Scientist: The target is a thioesterase from an Acidobacteriota bacterium, with this sequence: MAKDVPIGTRAEVTHAVEHRHTLAALSPDLPAVLATPWMIGWMEYACYQAQQPFCEDGETTVGTAIHVDHRAPTTVGQKVIAEAVLERVDGRFFIYRVSARNEQQPIGSGTVHRAVVNVRRFMEKTKASGDRVIG

The starting design is a 74-residue minibinder: DSEEELEKIVEMLVDMAKDFLGLEGEDVEVEVEVNKKDGYAIITITITDDNGKEYTVIFMVDGNGFPLILLIIN

Predicted starting complex, target first:
């Protein structure tokens, strides 16, 4: 069962944008600005960090939904701060409001949903019984 | 082609996992397992540092390629 996690529980993470984080690293024809998957990953990690102190032994959270907009570019060398704030709890589901900003302006926002799961049961579901994982 | 696209996504996710674990730039061993499903894939990344400590990060990637962090084990 999910622990009582206070509304407003929060965390943030900070990363400097490097070339490997940019669209150009994925496709050389694209500009060297922060790729959306990296912004989302940092937002999700902030959710994970916020939730960890409240997880019981044998339990953790897993992501279940992502609804975010990426509205402004960030070039290499700029810092990005991603923040997650717990907005609502619905049983074992936790809805985080997420935002990111660079040194100039907000760059994205939305929601990320996390669910409490049992680690052992989750790991058993992700493994094939005696079979290769990659075909 | 689709194998090249998968390799680029996996490479990105490995880099992302290293960043989350504070292992960027470290000399580590990485094992990747991909479990394909209808409409998504589960990508399990196991990282072993030079002291033998293992870390696990699991992603789900849907048809749009956006990663969802499922699980981190230190």
């Amino acid at each position: 069962m999910a622990k009582d996690v206070p509304i407003g529980t929060r965390a943030e993470v900070t990363h400097a944008v490097e070339h490997r984080h940019t669209l150009a690293a994925l496709s050389p024809d694209l500009p060297a600005v922060l790729a959306t998957p990296w912004m989302i990953g940092w937002m999700e990690y902030a959710c994970y960090q916020a939730q960890q102190p409240f997880c019981e032994d044998g339990e953790t959270t897993v992501g279940t939904a992502i609804h975010v907009d990426h509205r402004a570019p960030t070039t290499v060398g700029q810092k990005v701060i991603a923040e997650a704030v717990l907005e609502r709890v619905d049983g074992r589901f936790f809805i985080y409001r997420v935002s990111a900003r660079n040194e100039q302006q907000p760059i994205g926002s939305g929601t990320v949903h996390r669910a409490v799961v049992n680690v052992r049961r989750f790991m058993e579901k992700t493994k094939a019984s005696g079979d290769r994982v990659i075909g | 082609d689709s194998e090249e696209e998968l390799e680029k996504i996996v490479e990105m996710l490995v880099d992302m996992a290293k960043d989350f674990l504070g292992l960027e730039g470290e000399d580590v061993e990485v094992e990747v397992e991909v479990n394909k499903k209808d409409g998504y894939a589960i990508i399990t990344i196991t990282i072993t540092d030079d002291n033998g400590k293992e870390y696990t990060v699991i992603f789900m990637v849907d048809g749009n390629g956006f990663p969802l962090i499922l699980l981190i084990i230190n």

How does it sit on the target?

Colleague: All structures and binding outcomes here are computed, not measured. The binder's first helix lays Met12, Asp15 and Met16 against the target's Trp38, and Phe20 against its Gly41 and Tyr45. The binder's fourth strand, from Phe66 to Ile73, runs along the target's strand around Gly63, between the helices bearing Tyr45 and Phe122. Each variant changes the binder and is compared with the parent, the best design so far.

Scientist: Good or bad for binding: Glu33 to Leu, Val34 to Phe, Pro67 to Trp and Ile69 to Arg?

Colleague: Neither, by prediction, so the parent stays. The pose shifts, and the binder's Val32 and Phe34 form backbone hydrogen bonds with the target's Val133 and Asp131, while Leu33 meets its Lys127 and Arg132. Trp67 trades the target's Pro37 for Ile66, and Arg69 touches Gly63 but loses the hydrogen bonds Ile69 makes. Gains and losses may cancel.

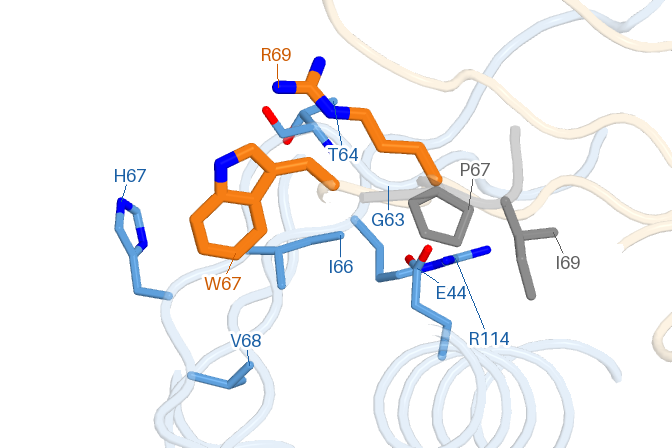
Ile69 to Arg and Pro67 to Trp near the target's Glu44, Gly63 and Ile66, with old side chains gray, new ones orange and target residues blue. Throughout, dashed lines are the polar contacts of just the one model drawn; the description keeps to bonds found in a majority of the models.

Scientist: I'm curious whether Phe20 to Tyr leaves the target bound more firmly than the parent does.

Colleague: No, less firmly in the prediction. This helix residue still touches the target's Gly41 and Tyr45, so its own contacts don't explain the drop. Farther off, the binder's Pro67 and Leu71 lose the target's Pro37 and Phe122. The added hydroxyl may disturb the seating.

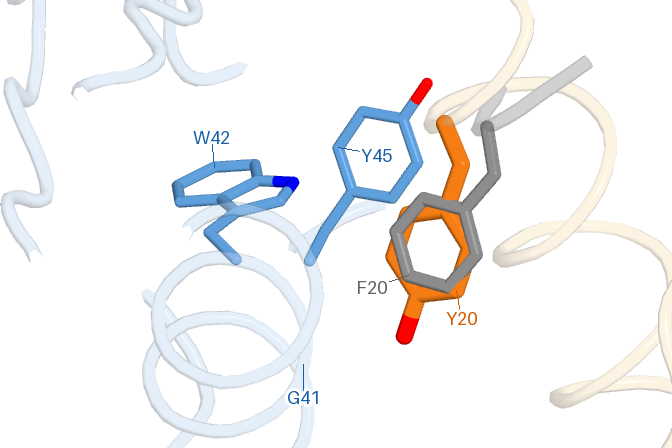
Phe20 to Tyr beside the target's Gly41, Trp42 and Tyr45.

Scientist: Would Phe20 to Tyr, Ile42 to Leu, Leu70 to Tyr and Ile72 to Thr together hurt how the binder sticks?

Colleague: Yes, they're predicted to hurt badly, and no reliable placement emerges. In the parent, Ile42 touches the target's Thr126, Leu70 its Phe122, and Ile72 its Tyr45 and Tyr48. Putting polar groups into nonpolar contacts could be costly, but the blame can't be divided.

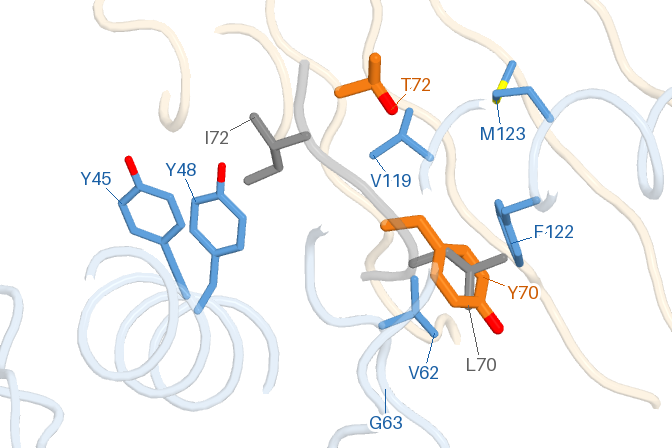
Leu70 to Tyr and Ile72 to Thr near the target's Tyr45, Tyr48 and Phe122.

Scientist: Would a variant with Phe20 to Asp, Glu24 to Asn, Pro67 to Lys and Leu71 to Met be preferred over the parent?

Colleague: No, the parent is expected to bind far better. The variant's position is too uncertain to read contacts from. It removes the ring lying against the target's Tyr45 and a loop charge paired with its Arg20, and alters the residues on its Pro37 and Phe122. Any of these could contribute.

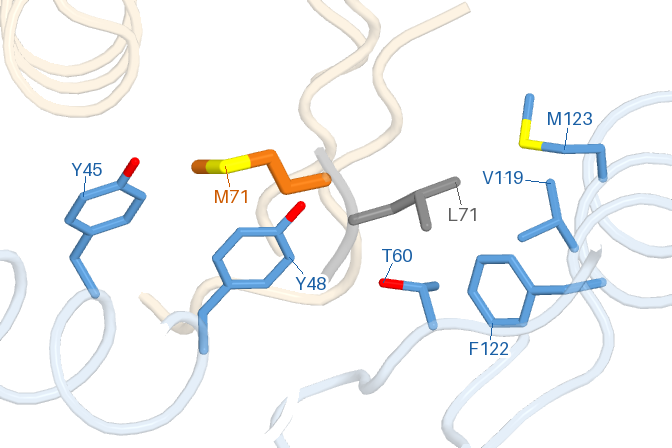
Leu71 to Met near the target's Thr60, Phe122 and Met123.

Scientist: How does Phe20 to Leu alter the way the binder recognises the target?

Colleague: Predicted recognition worsens. Leu20 keeps the packing and backbone hydrogen bond with the target's Tyr45 but loses Gly41. Glycine has no side chain, leaving a flat patch that a plain aromatic ring probably covers best. The parent keeps Phe20.

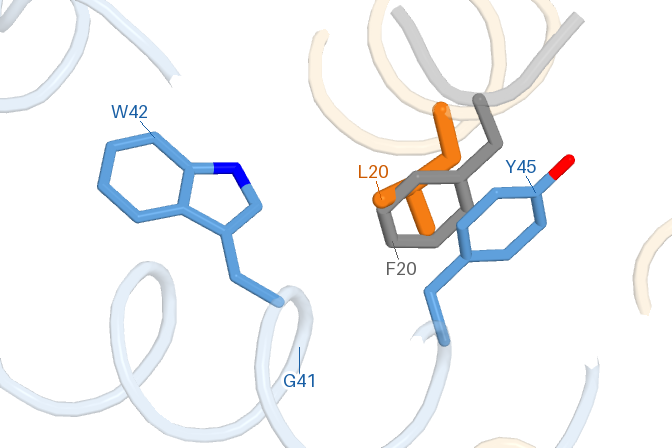
Phe20 to Leu beside the target's Gly41 and Tyr45.

Scientist: Good or bad: Asp19 to Arg, Phe20 to Leu, Leu68 to Gln and Leu70 to Thr?

Colleague: Very bad, as modelled, with no trustworthy arrangement of the complex. Arg19 puts a positive charge where Asp19 pairs with the target's Arg20, and two leucines on the fourth strand turn polar. Those are plausible liabilities on top of Leu20, which already falls short alone.

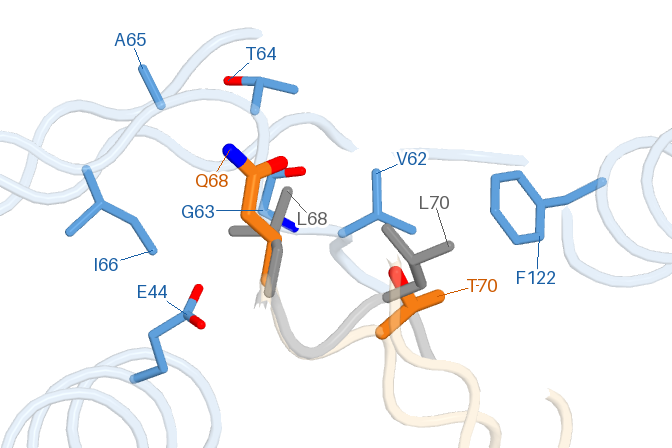
Leu68 to Gln and Leu70 to Thr near the target's Gly63, Ile66 and Phe122.

Scientist: Does Ile69 to Ala hold the target more firmly?

Colleague: No, the computed hold is weaker. Ile69 rests on the target's Glu44, and its backbone hydrogen-bonds to Glu44, Arg114 and Gly63. Ala69 merely touches Gly63, and the binder's Ile72 loses its bond to the target's Tyr48. Alanine has the same backbone groups, so the larger side chain may help position them.

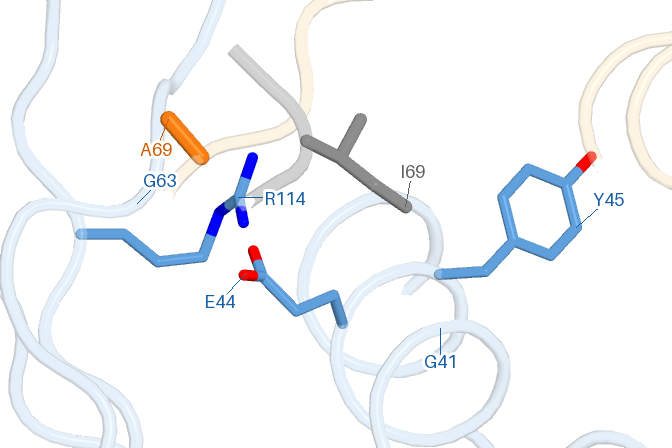
Ile69 to Ala near the target's Glu44, Gly63 and Arg114.

Scientist: Would Leu68 to Ser hurt?

Colleague: Yes, it's predicted to. Leu68 spans Gly63, Thr64 and Ile66 on the target's strand, whereas Ser68 reaches only Ile66. The binder's Ile72 again loses its hydrogen bond. A small polar side chain seems to leave too much of that strand uncovered.

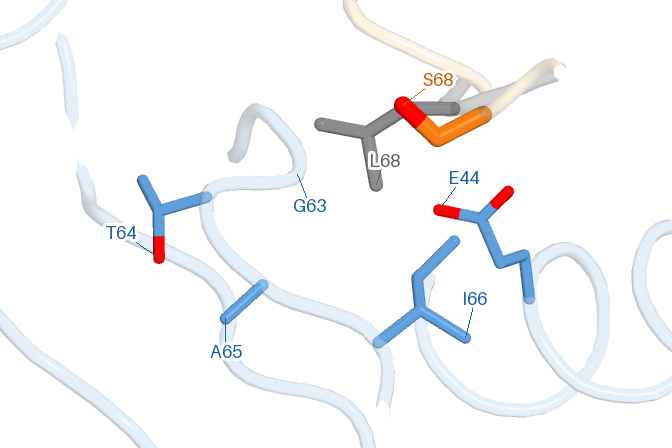
Leu68 to Ser beside the target's Gly63, Thr64 and Ile66.

Scientist: Would Asp19 to Glu be preferred for engaging the target?

Colleague: Yes, it's predicted to bind better, and it becomes the parent. Glu19, on the first helix, keeps the salt bridge to the target's Arg20. In place of touching Trp38, it rests against His15 and hydrogen-bonds to His21 and Trp42. The extra methylene apparently carries the same charge within reach of more hydrogen-bond donors.

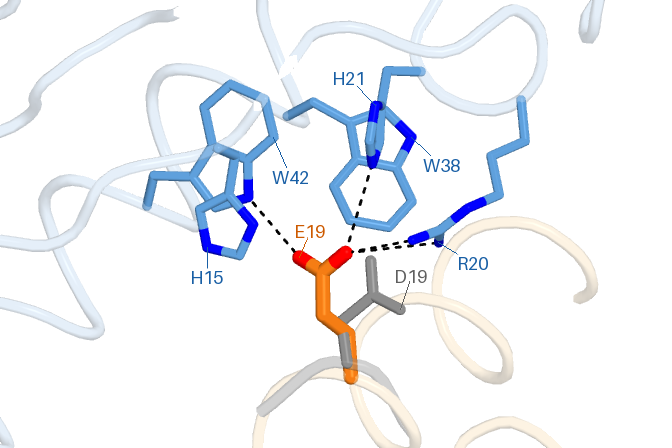
Asp19 to Glu among the target's His15, Arg20, His21 and Trp42.

Scientist: How does Leu68 to Met alter recognition?

Colleague: It's essentially unchanged in the prediction, so Leu68 stays. Met68 keeps the target's Gly63, Thr64 and Ile66 and adds Glu44 and Ala65. A flexible nonpolar chain fits, but the wider contact brings no clear benefit in this parent.

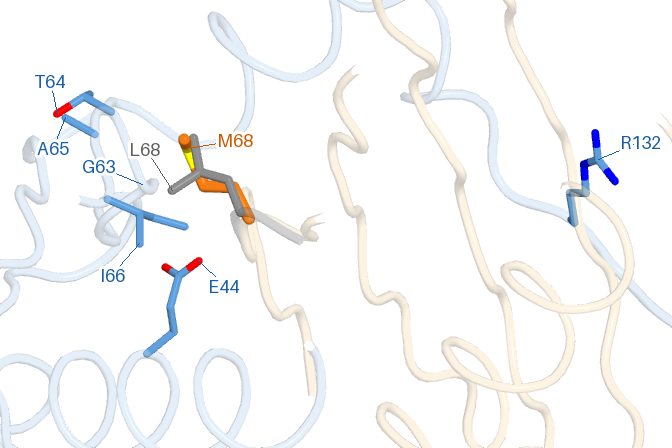
Leu68 to Met near the target's Glu44 and its strand from Gly63 to Ile66.

Scientist: Is Lys8 to Ile good or bad for binding?

Colleague: Neither, as computed, and it isn't kept. Lys8, on the first helix, only grazes the target's Ala25 and Leu26, while Ile8 settles against Leu26. A small nonpolar contact at the rim probably buries too little to matter.

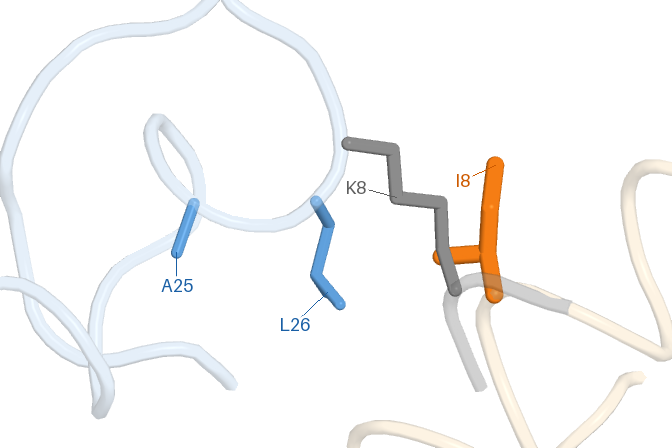
Lys8 to Ile beside the target's Ala25 and Leu26.

Scientist: I wonder whether Lys8 to Trp, Glu19 to Asn, Ile58 to Leu and Leu70 to Met give a firmer hold.

Colleague: No, a far weaker one is predicted. Trp8 lies on the target's Leu26, Leu58 keeps its Met123, and Met70, like Leu70 in this parent, just brushes its strand. Neutral Asn19 hydrogen-bonds to the target's His15 and Trp42 but loses His21 and the Arg20 salt bridge. That lost charge is a reasonable suspect, though it isn't tested alone.

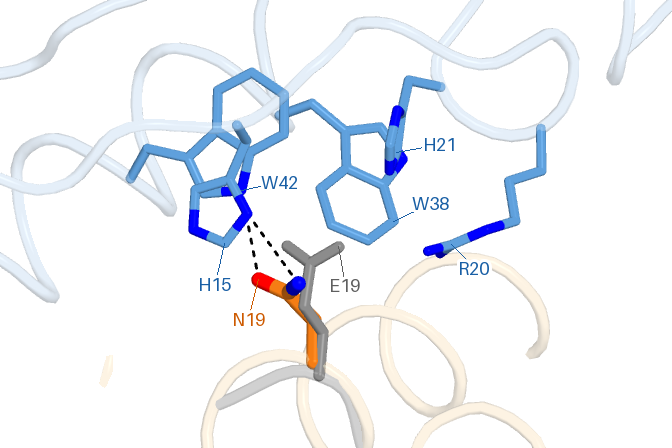
Glu19 to Asn among the target's His15, Arg20, His21 and Trp42.

Scientist: Would Met16 to Gln hurt the way the binder sticks?

Colleague: Yes, it's expected to. Gln16 still touches the target's Trp38 and adds a hydrogen bond to its Pro37 backbone, but the binder's Pro67 and Ile73 lose the target's Pro37 and Val119. One hydrogen bond may not repay the cost of taking an amide out of water into a nonpolar patch.

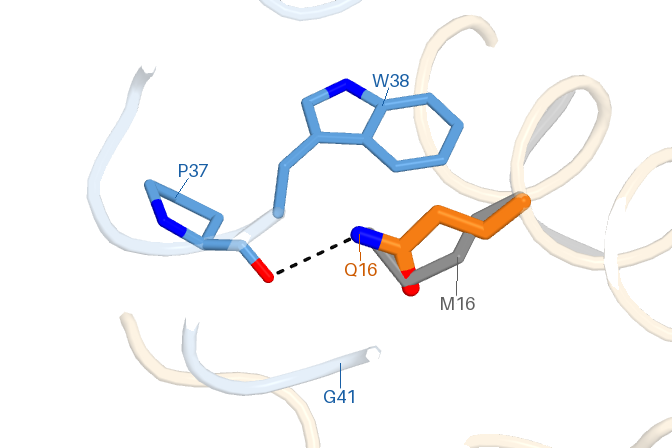
Met16 to Gln beside the target's Pro37 and Trp38.

Scientist: Would Asp15 to Asn, Phe20 to Tyr, Phe66 to Met and Ile69 to Trp be preferred over the parent?

Colleague: No, the prediction strongly favors the parent and finds no dependable binding mode for the variant. The parent's Asp15 touches the target's Trp38, and Phe66 its Thr36 and Ile40. Trp69 might crowd the backbone bonds around the target's Glu44, and Tyr20 is unfavorable alone, but no single cause can be picked out.

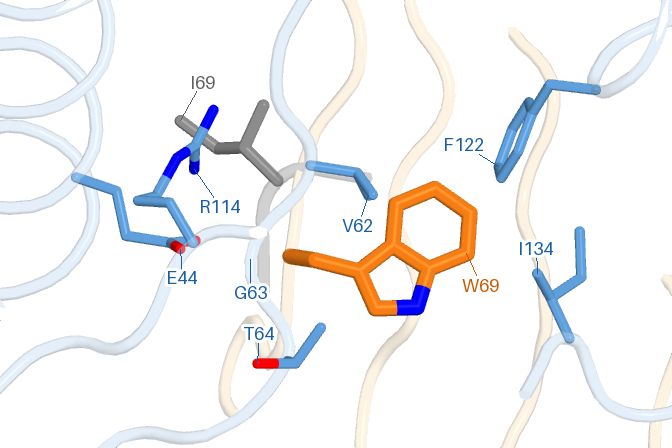
Ile69 to Trp near the target's Glu44, Gly63 and Arg114.

Scientist: How do Val34 to Ala, Lys37 to Phe, Ile69 to Leu and Leu71 to Ile alter recognition?

Colleague: Predicted recognition improves, making this the new parent. On the binder's first strand, Val34 and Lys37 have no lasting contact in the previous parent. Now Ala34 forms backbone hydrogen bonds with the target's Val133 and Ile134, and Phe37 rests on its Ser129 and Gly130. The binder's Lys36 also pairs with the target's Asp131 backbone, and Glu33 forms a salt bridge to its Arg132.

Leu69 keeps the backbone bonds of Ile69, while Ile71 holds the target's Thr60 and Phe122, trading Val119 and Met123 for Val62. Strand pairing with the target's C-terminal end may explain the gain, but the changes share the credit.

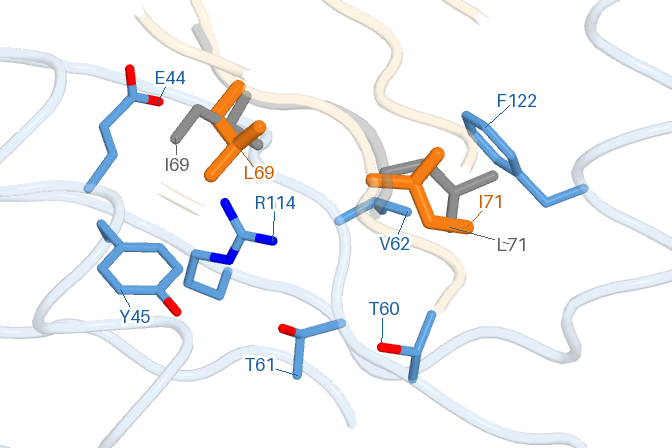
Ile69 to Leu and Leu71 to Ile near the target's Glu44, Thr60, Val62 and Phe122.

Scientist: Good or bad in this parent: Leu68 to Met?

Colleague: Good, by prediction, and it's carried forward. Met68 adds the target's Ala65 to Gly63, Thr64 and Ile66, although the binder's Leu69 loses its backbone bond to Gly63. The same change makes no difference in the earlier parent, so its value seems to depend on its surroundings, perhaps the altered residues 69 and 71.

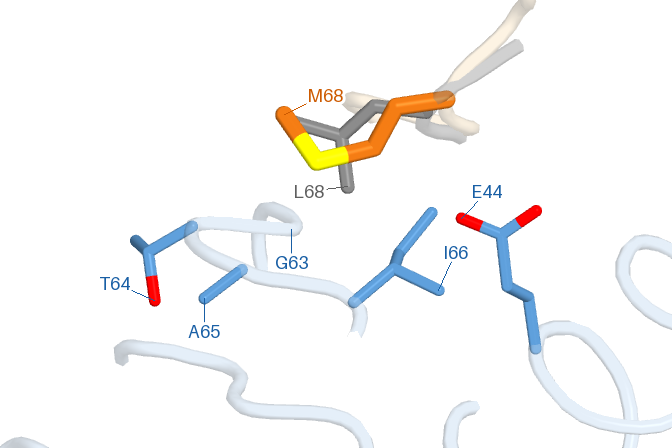
Leu68 to Met along the target's Gly63, Thr64, Ala65 and Ile66.

Scientist: Does Ile72 to Val leave the target more firmly bound?

Colleague: No, less firmly, as modelled. Ile72 lies against the target's Tyr45 and Tyr48, but Val72, one carbon smaller, reaches only Tyr48. The binder's Leu69 picks up Tyr45 and regains its Gly63 bond, while Phe66 loses the target's Thr36. Spanning both rings appears to need isoleucine's length.

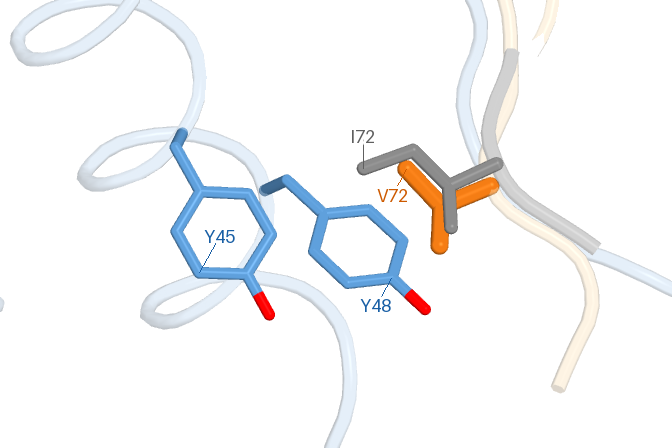
Ile72 to Val beside the target's Tyr45 and Tyr48.

Scientist: Would Glu7 to Arg hurt?

Colleague: No, it's predicted to have no real effect, and the parent stays. Neither side chain at this helix position makes sustained contact with the target, which is probably why reversing the charge is tolerated.

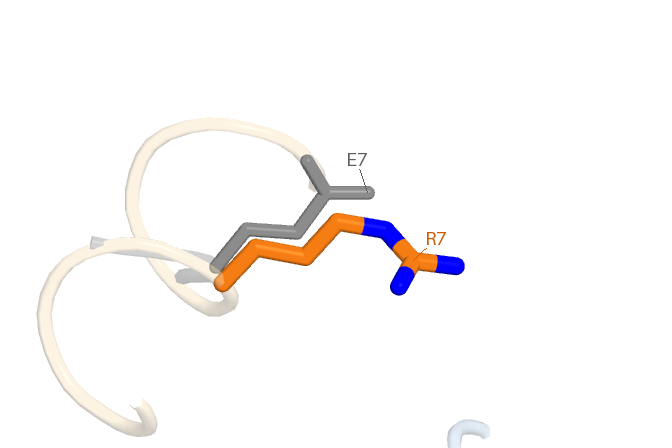
Glu7 to Arg, with no target residue near enough to draw.

Scientist: Which design comes out best overall?

Colleague: The one carrying Glu19, Ala34, Phe37, Met68, Leu69 and Ile71. It's predicted to bind far better than the start, with a confidently modelled interface. Its sequence is: DSEEELEKIVEMLVDMAKEFLGLEGEDVEVEVEANKFDGYAIITITITDDNGKEYTVIFMVDGNGFPMLLIIIN

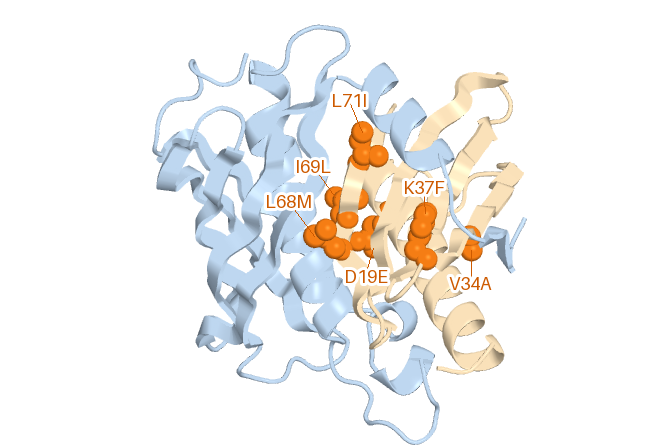
The final complex, with the target pale blue, the binder pale orange and side chains that differ from the start as orange spheres.

Scientist: So what does this target want from a binder?

Colleague: On the binder's helix, the predictions favor nonpolar Met12 and Met16 over the target's Trp38, and Phe20 against its Gly41 and Tyr45. Position 19 does best with glutamate, which is long enough to reach the target's His21 and Trp42 while pairing with Arg20.

They also favor a nonpolar fourth strand: Phe66 on the target's Pro37 and Ile40, leucine or methionine at 68 along its Gly63 to Ile66, and isoleucine or leucine at 69, with the backbone bonding to its Glu44 and Arg114. The binder's Leu70, Ile71 and Ile73 cover the target's helix around Phe122, and Ile72 spans its Tyr45 and Tyr48. The best design also pairs its first strand with the target's Asp131 to Ile134, though Ala34 and Phe37 are supported only as part of a group.

The predictions argue against shrinking the binder's residues 68, 69 or 72, putting polar side chains at 16 or 68, or replacing Phe20, even with tyrosine or leucine. Less certainly, they warn against losing the negative charge at 19.